Engineer: The target is a DUF4272 domain-containing protein from Vibrio, possibly just one domain of it: MNNLALTIGGESEDTPRSSKEIAERALCLFVLIEHVMTDHEDAMERRLWLEDKGLTNSLTKPEREFLYSDNPTKQQDINTSWLSECLCILLWSIGYHATIPSNSIKYDAESCMDFMPEYSDVTVDEFISKSLRRSLPDLYKMALDIQSAHREAIDISGASEIIQERHLAINWVVGYCGLPWELVTTDT

The starting design is a 65-residue minibinder: VTEEFRRTREELKEELVELEIRLEILYEELESASASGDEDETDELMKEIYRITQKIQRIERFLER

Here is the predicted structure of the unmutated complex.
């Protein structure tokens, strides 16, 4: 029943993600967010773009099912829209944003359009090569800060989607328990 | 709750104390490593501090239930 909660040593080796892994994931998240924002218009072009750039392996299975579905559900749109908060953390992690917004302010995904390949003269290779992952101490400090804010938000109000999504993203960046994106947890 | 569950909770409370002590030691070591400019040691210490902090919170969450 609660053996997973009792599994204090259930930690696999933490494996922080590389700049390349984070950058490729960010590109996929932006495509998924765009898919929601455009109400799924031009879905085939979006799918082909990811395939042509070799980025489909950076999609999770549920994300692939969403992007390739002819009839995505409204719940899939809602769930996908929250990936903007994850994108914020990923872009911060590789140096494209100096700061993240307050825990009470949603990330504006339009703020990254000037440097994303889909909306600029920057190629995918250039985007990746300019990605400079932050130092491990900086990443772990952000993870600890988000974890503390998340625990406080749960204690006061019971939940916060902004903080929860950011917490999932930073835990993936630092490689918490070696878990893939789909399985990463905040343990909160 | 069975007797096994009660003993498990007591063991977790004891481990929580040990982890908090370990965490204090790690922060002291981090301060020393940072002052000496040892980047590899600083990286390893931050990783361990993060892991211990996550473990403490898992135990605390379990004990709240």
């Amino acid at each position: 029943m609660n053996n997973l909660a009792l599994t204090i040593g259930g930690e696999s080796e933490d494996t922080p993600r590389s700049s390349k892994e984070i950058a490729e994931r960010a590109l996929c998240l932006f495509v998924l967010i765009e898919h929601v924002m455009t109400d799924h218009e031009d879905a085939m072009e979006r799918r082909l773009w990811l395939e042509d750039k070799g980025l489909t392996n950076s999609l999770t299975k549920p994300e692939r099912e969403f992007l390739y579905s002819d009839n995505p559900t409204k719940q899939q749109d809602i769930n996908t829209s929250w990936l903007s908060e994850c994108l914020c953390i990923l872009l911060w992690s590789i140096g494209y944003h100096a700061t993240i917004p307050s825990n009470s302010i949603k990330y504006d995904a339009e703020s990254c359009m000037d440097f994303m390949p889909e909306y600029s003269d920057v190629t995918v290779d250039e985007f990746i090569s300019k990605s400079l992952r932050r130092s491990l101490p900086d990443l772990y400090k952000m993870a600890l800060d988000i974890q503390s804010a998340h625990r406080e938000a749960i204690d006061i109000s019971g939940a916060s989607e902004i903080i929860q999504e950011r917490h999932l993203a930073i835990n993936w960046v630092v490689g918490y328990c070696g878990l893939p994106w789909e399985l990463v947890t905040t343990d909160t | 709750v069975t007797e096994e569950f009660r003993r498990t909770r007591e063991e977790l409370k004891e481990e929580l104390v040990e982890l908090e002590i370990r965490l204090e030691i790690l922060y002291e070591e981090l301060e020393s490593a940072s002052a000496s400019g040892d980047e590899d040691e600083t990286d390893e210490l931050m990783k361990e501090i993060y892991r211990i902090t996550q473990k403490i919170q898992r135990i605390e969450r379990f004990l709240e239930r």

Analyst: All structures and outcomes here are computed predictions, not measurements of binding.

Engineer: The first trial is F62Y, in the binder's second helix. How does it fare?

Analyst: It scores about level with the parent, the best design so far, and is not kept. Neither phenylalanine nor tyrosine holds a steady contact with the target here, so the added hydroxyl apparently has nothing to offer the interface.

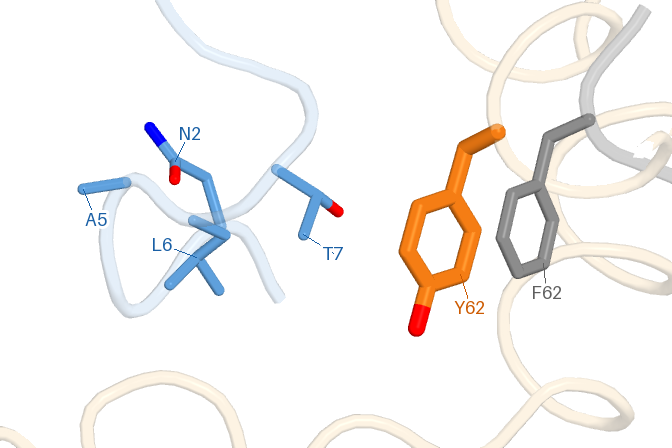
F62Y with the target's N2, A5, L6 and T7, showing the old side chain in gray, the new one in orange and target residues in blue. Dashes in these pictures mark polar contacts in a single prediction; the text follows the consensus of the predictions, so the two can differ.

Engineer: What about M46K, earlier in that helix?

Analyst: It is predicted to impair binding. The methionine lies against the target's P137 and Y140, whereas with lysine the model cannot place the binder reliably. The likely problem is putting a charge where a nonpolar side chain covers proline and tyrosine rings.

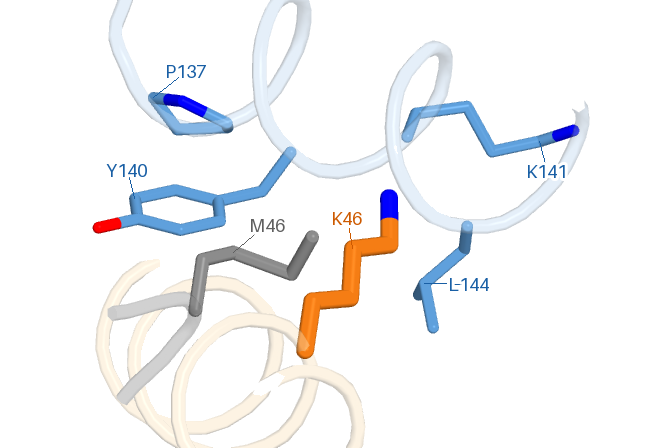
M46K with the target's P137, Y140, K141 and L144.

Engineer: And K47W, next door?

Analyst: Predicted affinity is lower. The lysine forms a salt bridge with the target's E13 and rests against D14 and Y140. Tryptophan leaves the binding position uncertain, so its contacts cannot be read. A bulky, neutral ring system may be a poor match for this acidic loop.

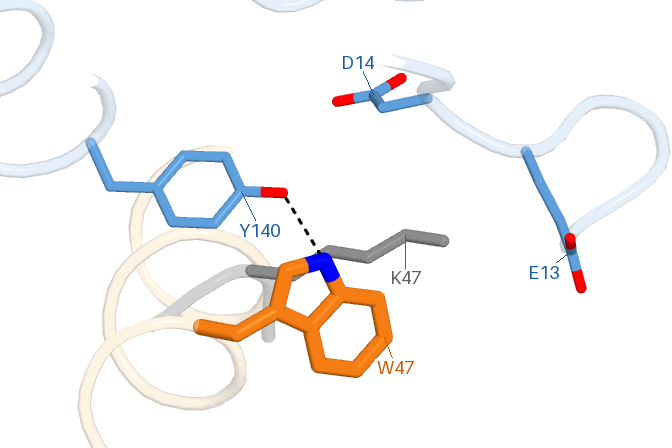
K47W with the target's E13, D14 and Y140.

Engineer: What does K55R do?

Analyst: Predicted binding is essentially unchanged, so the parent stays. The lysine has no lasting partner, while arginine reaches the target's I8. Meanwhile, the binder's R51 loses its hydrogen bond to the backbone of target S12. A new contact does not necessarily bring a net gain.

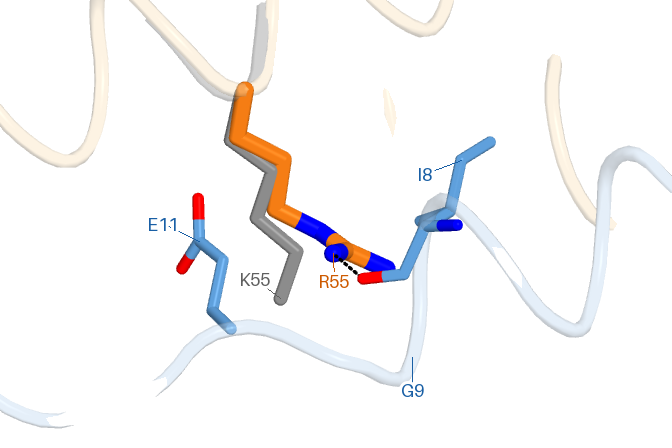
K55R with the target's I8, G9 and E11.

Engineer: How about T8D, in a loop of the binder?

Analyst: It scores much like the parent and is left behind. Neither threonine nor aspartate engages the target steadily, which probably explains why the added negative charge matters so little.

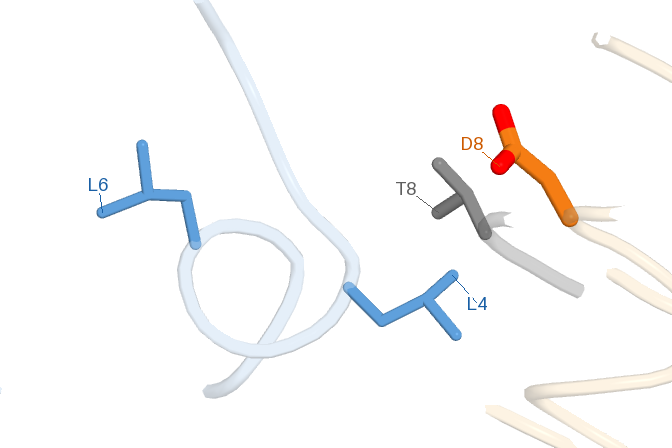
T8D with the target's L4 and L6.

Engineer: Back on the second helix, what happens with Y50T?

Analyst: That design is less likely to bind, by the model. The tyrosine nestles among the target's Y140, A143, L144 and Y176 and hydrogen-bonds to N171. With threonine, no dependable arrangement emerges. Threonine has a hydroxyl too, but is presumably too short to fill this pocket or reach its polar partner.

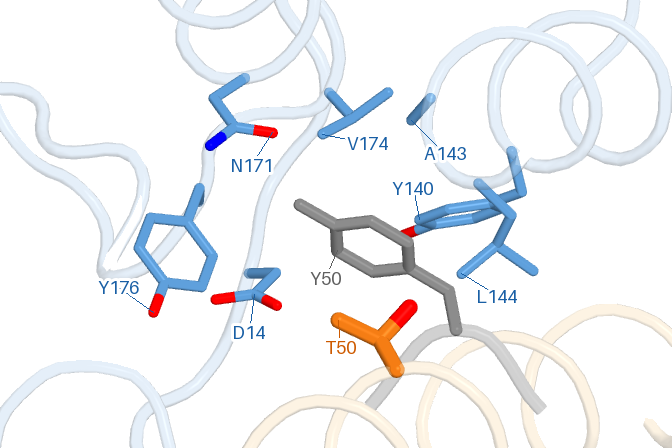
Y50T with the target's Y140, A143, L144, N171 and Y176.

Engineer: What is the result for K47R?

Analyst: Predicted affinity holds about steady, and lysine stays. Arginine still leans on the target's Y140 but gives up the E13 salt bridge and D14 contact, and the binder's R51 loses its salt bridge to target E11. Those particular pairings seem dispensable. Unlike tryptophan, arginine keeps a flexible, positively charged side chain here.

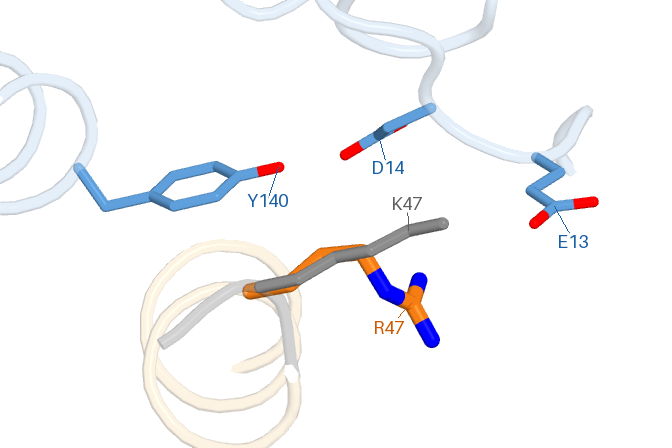
K47R with the target's E13, D14 and Y140.

Engineer: And Q54I?

Analyst: It scores roughly even with the parent and is not adopted. Glutamine hydrogen-bonds to the target's Q147 and touches Y176, whereas isoleucine meets L144 and T188 as the binder shifts. Binder Y50 loses its hydrogen bond to target N171, and binder R51 its links to the target's S12 backbone and D14. New nonpolar packing may offset the polar losses.

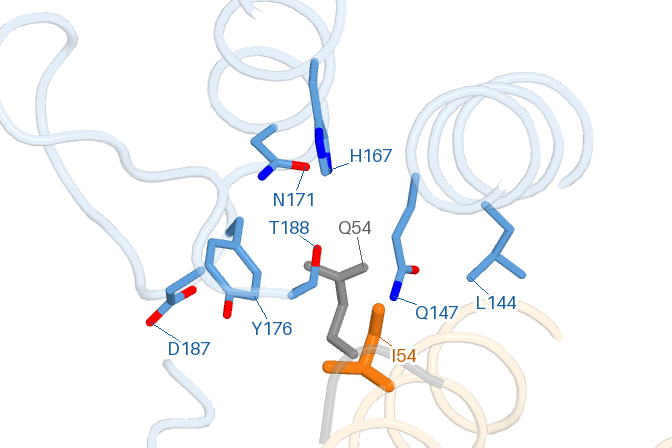
Q54I with the target's L144, Q147, Y176 and T188.

Engineer: What about Q57Y, a turn further along?

Analyst: It is predicted to bind far more tightly and becomes the parent. Glutamine hydrogen-bonds to the target's Q147. Tyrosine gives up that bond but lies against both Q147 and R151, and its broad ring plausibly suits those long side chains, especially the flat, charged end of arginine.

The binder also repositions, bringing its T42 onto target P137. The hydrogen bond from binder Y50 to target N171 disappears, as do binder R51's links to the target's S12 backbone and D14. Q54I loses those same interactions without a gain, which points to the new ring as the useful difference.

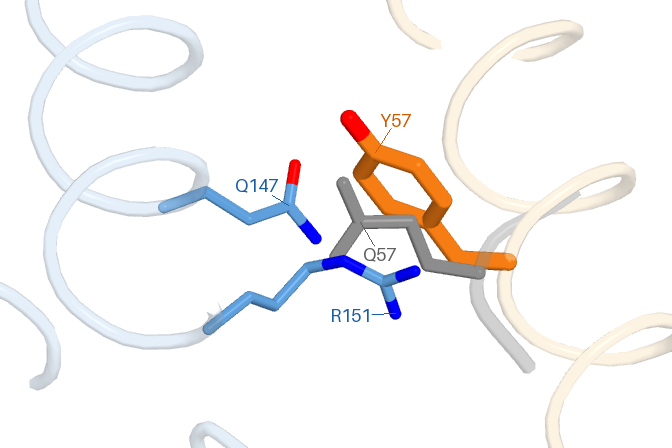
Q57Y with the target's Q147 and R151.

Engineer: With Q57Y carried forward, how does M46L do?

Analyst: There is little change in predicted binding, so methionine remains. Leucine covers the target's P137 and Y140, though it misses K141, which methionine touches in this parent. As the binder shifts, its Y50 gains contact with target Q147 and a hydrogen bond to H167 but leaves V174. Binder T42 and R58 lose their links to target P137 and Y176, respectively, and binder E44 approaches the like-charged target E13. Set beside M46K, this suggests that nonpolar character matters more than exact shape at 46.

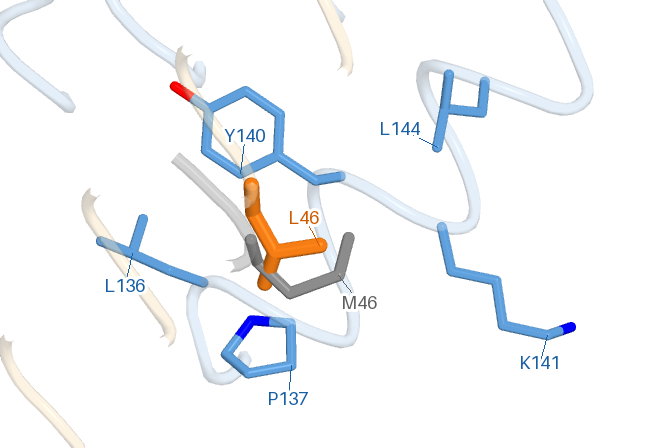
M46L with the target's P137, Y140 and K141.

Engineer: What happens with K47G?

Analyst: It scores below the parent. Lysine rests on the target's Y140, which glycine only grazes, and the binder's T42 and D43 come away from target P137 and L136. The lysine has no salt bridge in this parent, so the cost more likely comes from lost packing, perhaps along with glycine's tendency to loosen a helix.

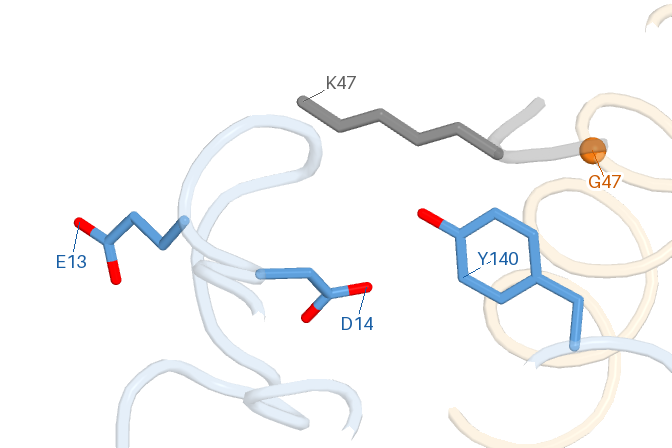
K47G with the target's E13, D14 and Y140.

Engineer: And R61F, near the end of the helix?

Analyst: The model predicts weaker binding. Arginine sits against the target's T188, while phenylalanine merely brushes D187. The binder moves, and its T42, D43 and Y50 lose contact with target P137, L136 and Y176, respectively. A nonpolar ring may be ill suited to this polar edge, and the disturbance extends well along the helix.

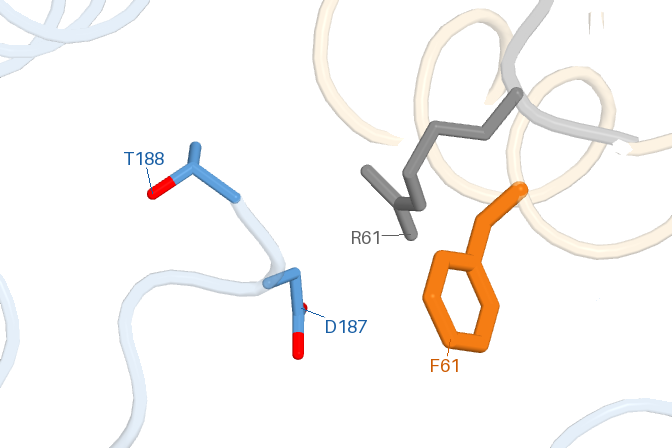
R61F with the target's D187 and T188.

Engineer: What does F62M give?

Analyst: Predicted affinity is about the same, and phenylalanine stays. The binder's placement changes, but neither side chain has a stable target contact. Together with F62Y, this suggests that position 62 contributes little to the interface.

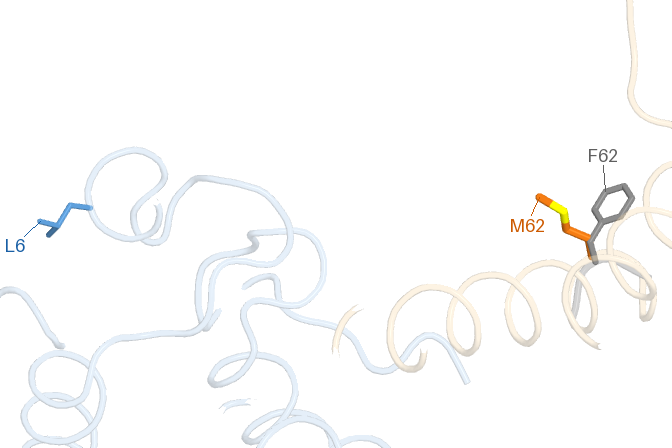
F62M with the target's L6.

Engineer: How does R58Q compare?

Analyst: It is predicted to improve binding and becomes the parent. Arginine hydrogen-bonds to the target's Y176, whereas glutamine only skims D187, so the residue's own contacts don't explain the gain. The binder settles differently: its K47 reaches target D14, and its Y50 leaves target V174, meets Q147 and hydrogen-bonds to H167. The shorter, neutral side chain may allow a better overall fit. However, M46L produces similar changes at Y50 without a benefit, so they may not be the whole reason.

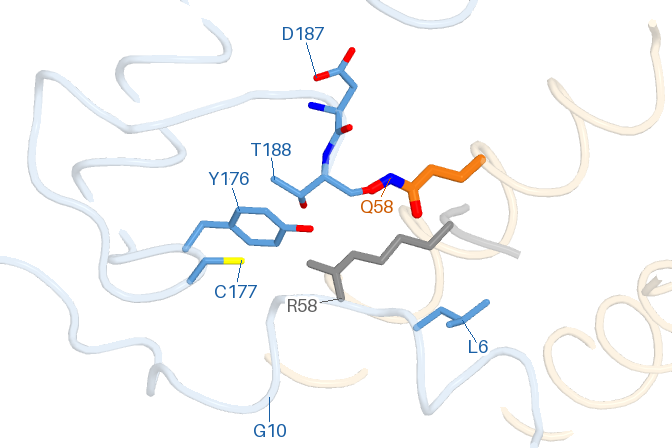
R58Q with the target's Y176, C177, D187 and T188.

Engineer: On the Q57Y/R58Q parent, what does Y50H do?

Analyst: Predicted affinity is far lower. The tyrosine now contacts the target's Y140, A143, L144, Q147, N171 and Y176, with hydrogen bonds to H167 and N171. Histidine yields no trustworthy model of the complex. Although aromatic and able to hydrogen-bond, it is smaller and more polar, and probably cannot both fill the pocket and reach those partners.

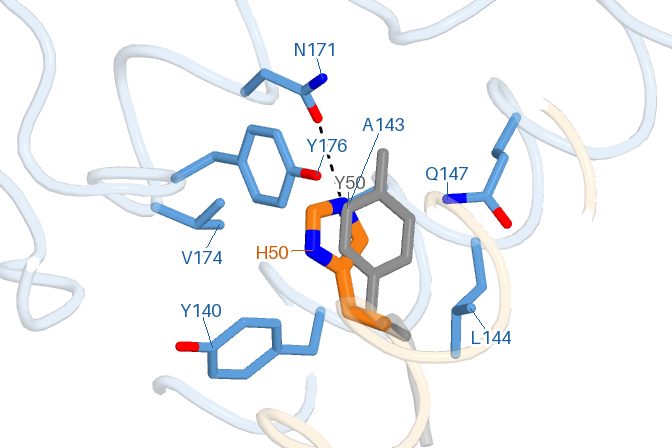
Y50H with the target's Y140, A143, L144, Q147, N171 and Y176.

Engineer: And Y50L?

Analyst: It scores far below the parent. Leucine retains the target's A143, L144 and Y176, and its backbone hydrogen-bonds to Q147, but the Y140 contact and the bonds to H167 and N171 vanish. The binder shifts, pulling its T53, Y57 and R61 out of their packing on target L144, Q147 and R151, respectively.

New hydrogen bonds from binder T53 to target Q147 and from binder Q54 to the target's D187 backbone do not compensate, nor does closer contact between binder Q58 and D187. Taken with threonine and histidine, this suggests the pocket needs tyrosine's combination of a large ring and a far-reaching hydroxyl.

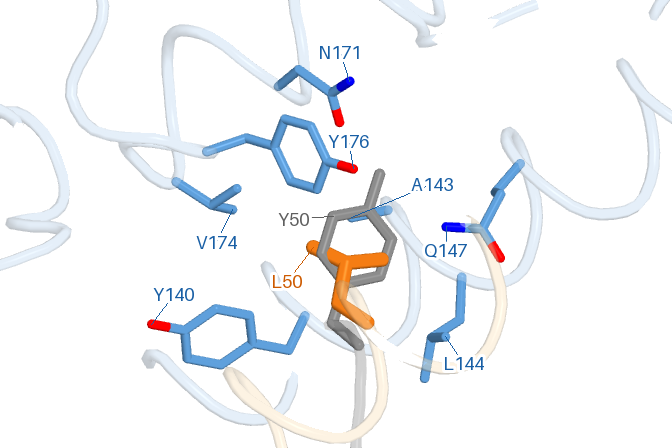
Y50L with the target's Y140, A143, L144, Q147, N171 and Y176.

Engineer: What about T8L, in the binder's loop?

Analyst: It scores on a par with the parent and is not kept. Like threonine and aspartate, leucine finds no steady partner. Elsewhere, binder M46 touches target K141, binder K47 forms a salt bridge with target E13, and binder R51 hydrogen-bonds to the target's S12 backbone, all without a clear predicted benefit.

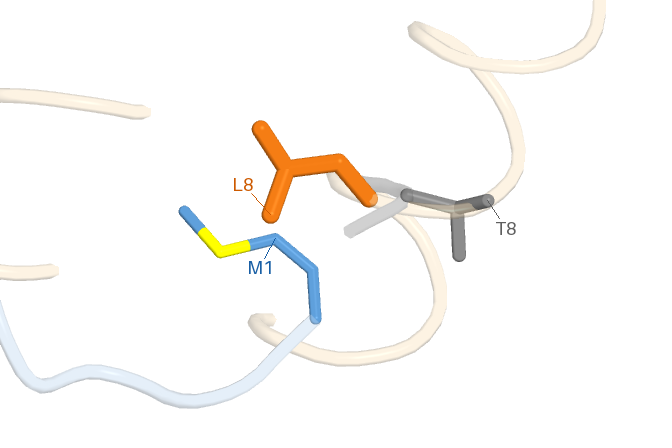
T8L with the target's M1, with the old binder overlaid on the new pose.

Engineer: How does K47R fare on this parent?

Analyst: Predicted binding again changes little, so lysine is retained. Both side chains rest against the target's D14 and Y140. The binder shifts, and its R51 gains a hydrogen bond to the target's S12 backbone. Lysine and arginine appear interchangeable here, unlike glycine or tryptophan.

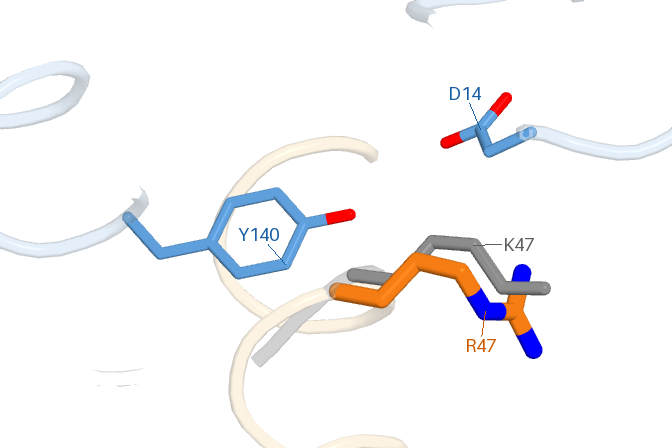
K47R with the target's D14 and Y140.

Engineer: Which design is best overall?

Analyst: Q57Y/R58Q scores far above the start, and its interface is predicted with confidence. Its sequence is: VTEEFRRTREELKEELVELEIRLEILYEELESASASGDEDETDELMKEIYRITQKIYQIERFLER

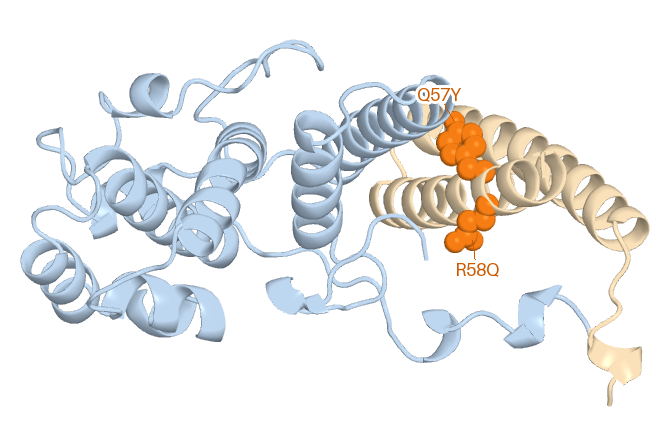
The whole final complex, with the target pale blue, the binder pale orange and the changed side chains, Y57 and Q58, as orange spheres.

Engineer: What does this target want from a binder?

Analyst: The predictions favor a helix anchored by two tyrosines. Binder Y50 fills the pocket around the target's Y140, A143, L144 and Y176 and hydrogen-bonds to H167 and N171. Binder Y57, the source of the largest predicted gain, covers target Q147 and R151.

Around these, the model favors methionine or leucine at binder position 46, against target P137 and Y140, and lysine or arginine at 47, against D14 and Y140. Glutamine is preferred to arginine at 58, and arginine to phenylalanine at 61. Position 54 accepts glutamine or isoleucine, while 8, 55 and 62 tolerate the substitutions tried.

Other binder contacts are present but never mutated, so their importance is unknown: T42 and D43 on target P137 and L136, I49 and T53 on target L144, and salt bridges from R51 to target D14 and from E60 and E64 to target R151.

The predictions argue against smaller side chains at 50, lysine at 46, glycine or tryptophan at 47, and phenylalanine at 61. Overall, they appear to favor preserving the packing along the helix over adding isolated hydrogen bonds or salt bridges at its edges.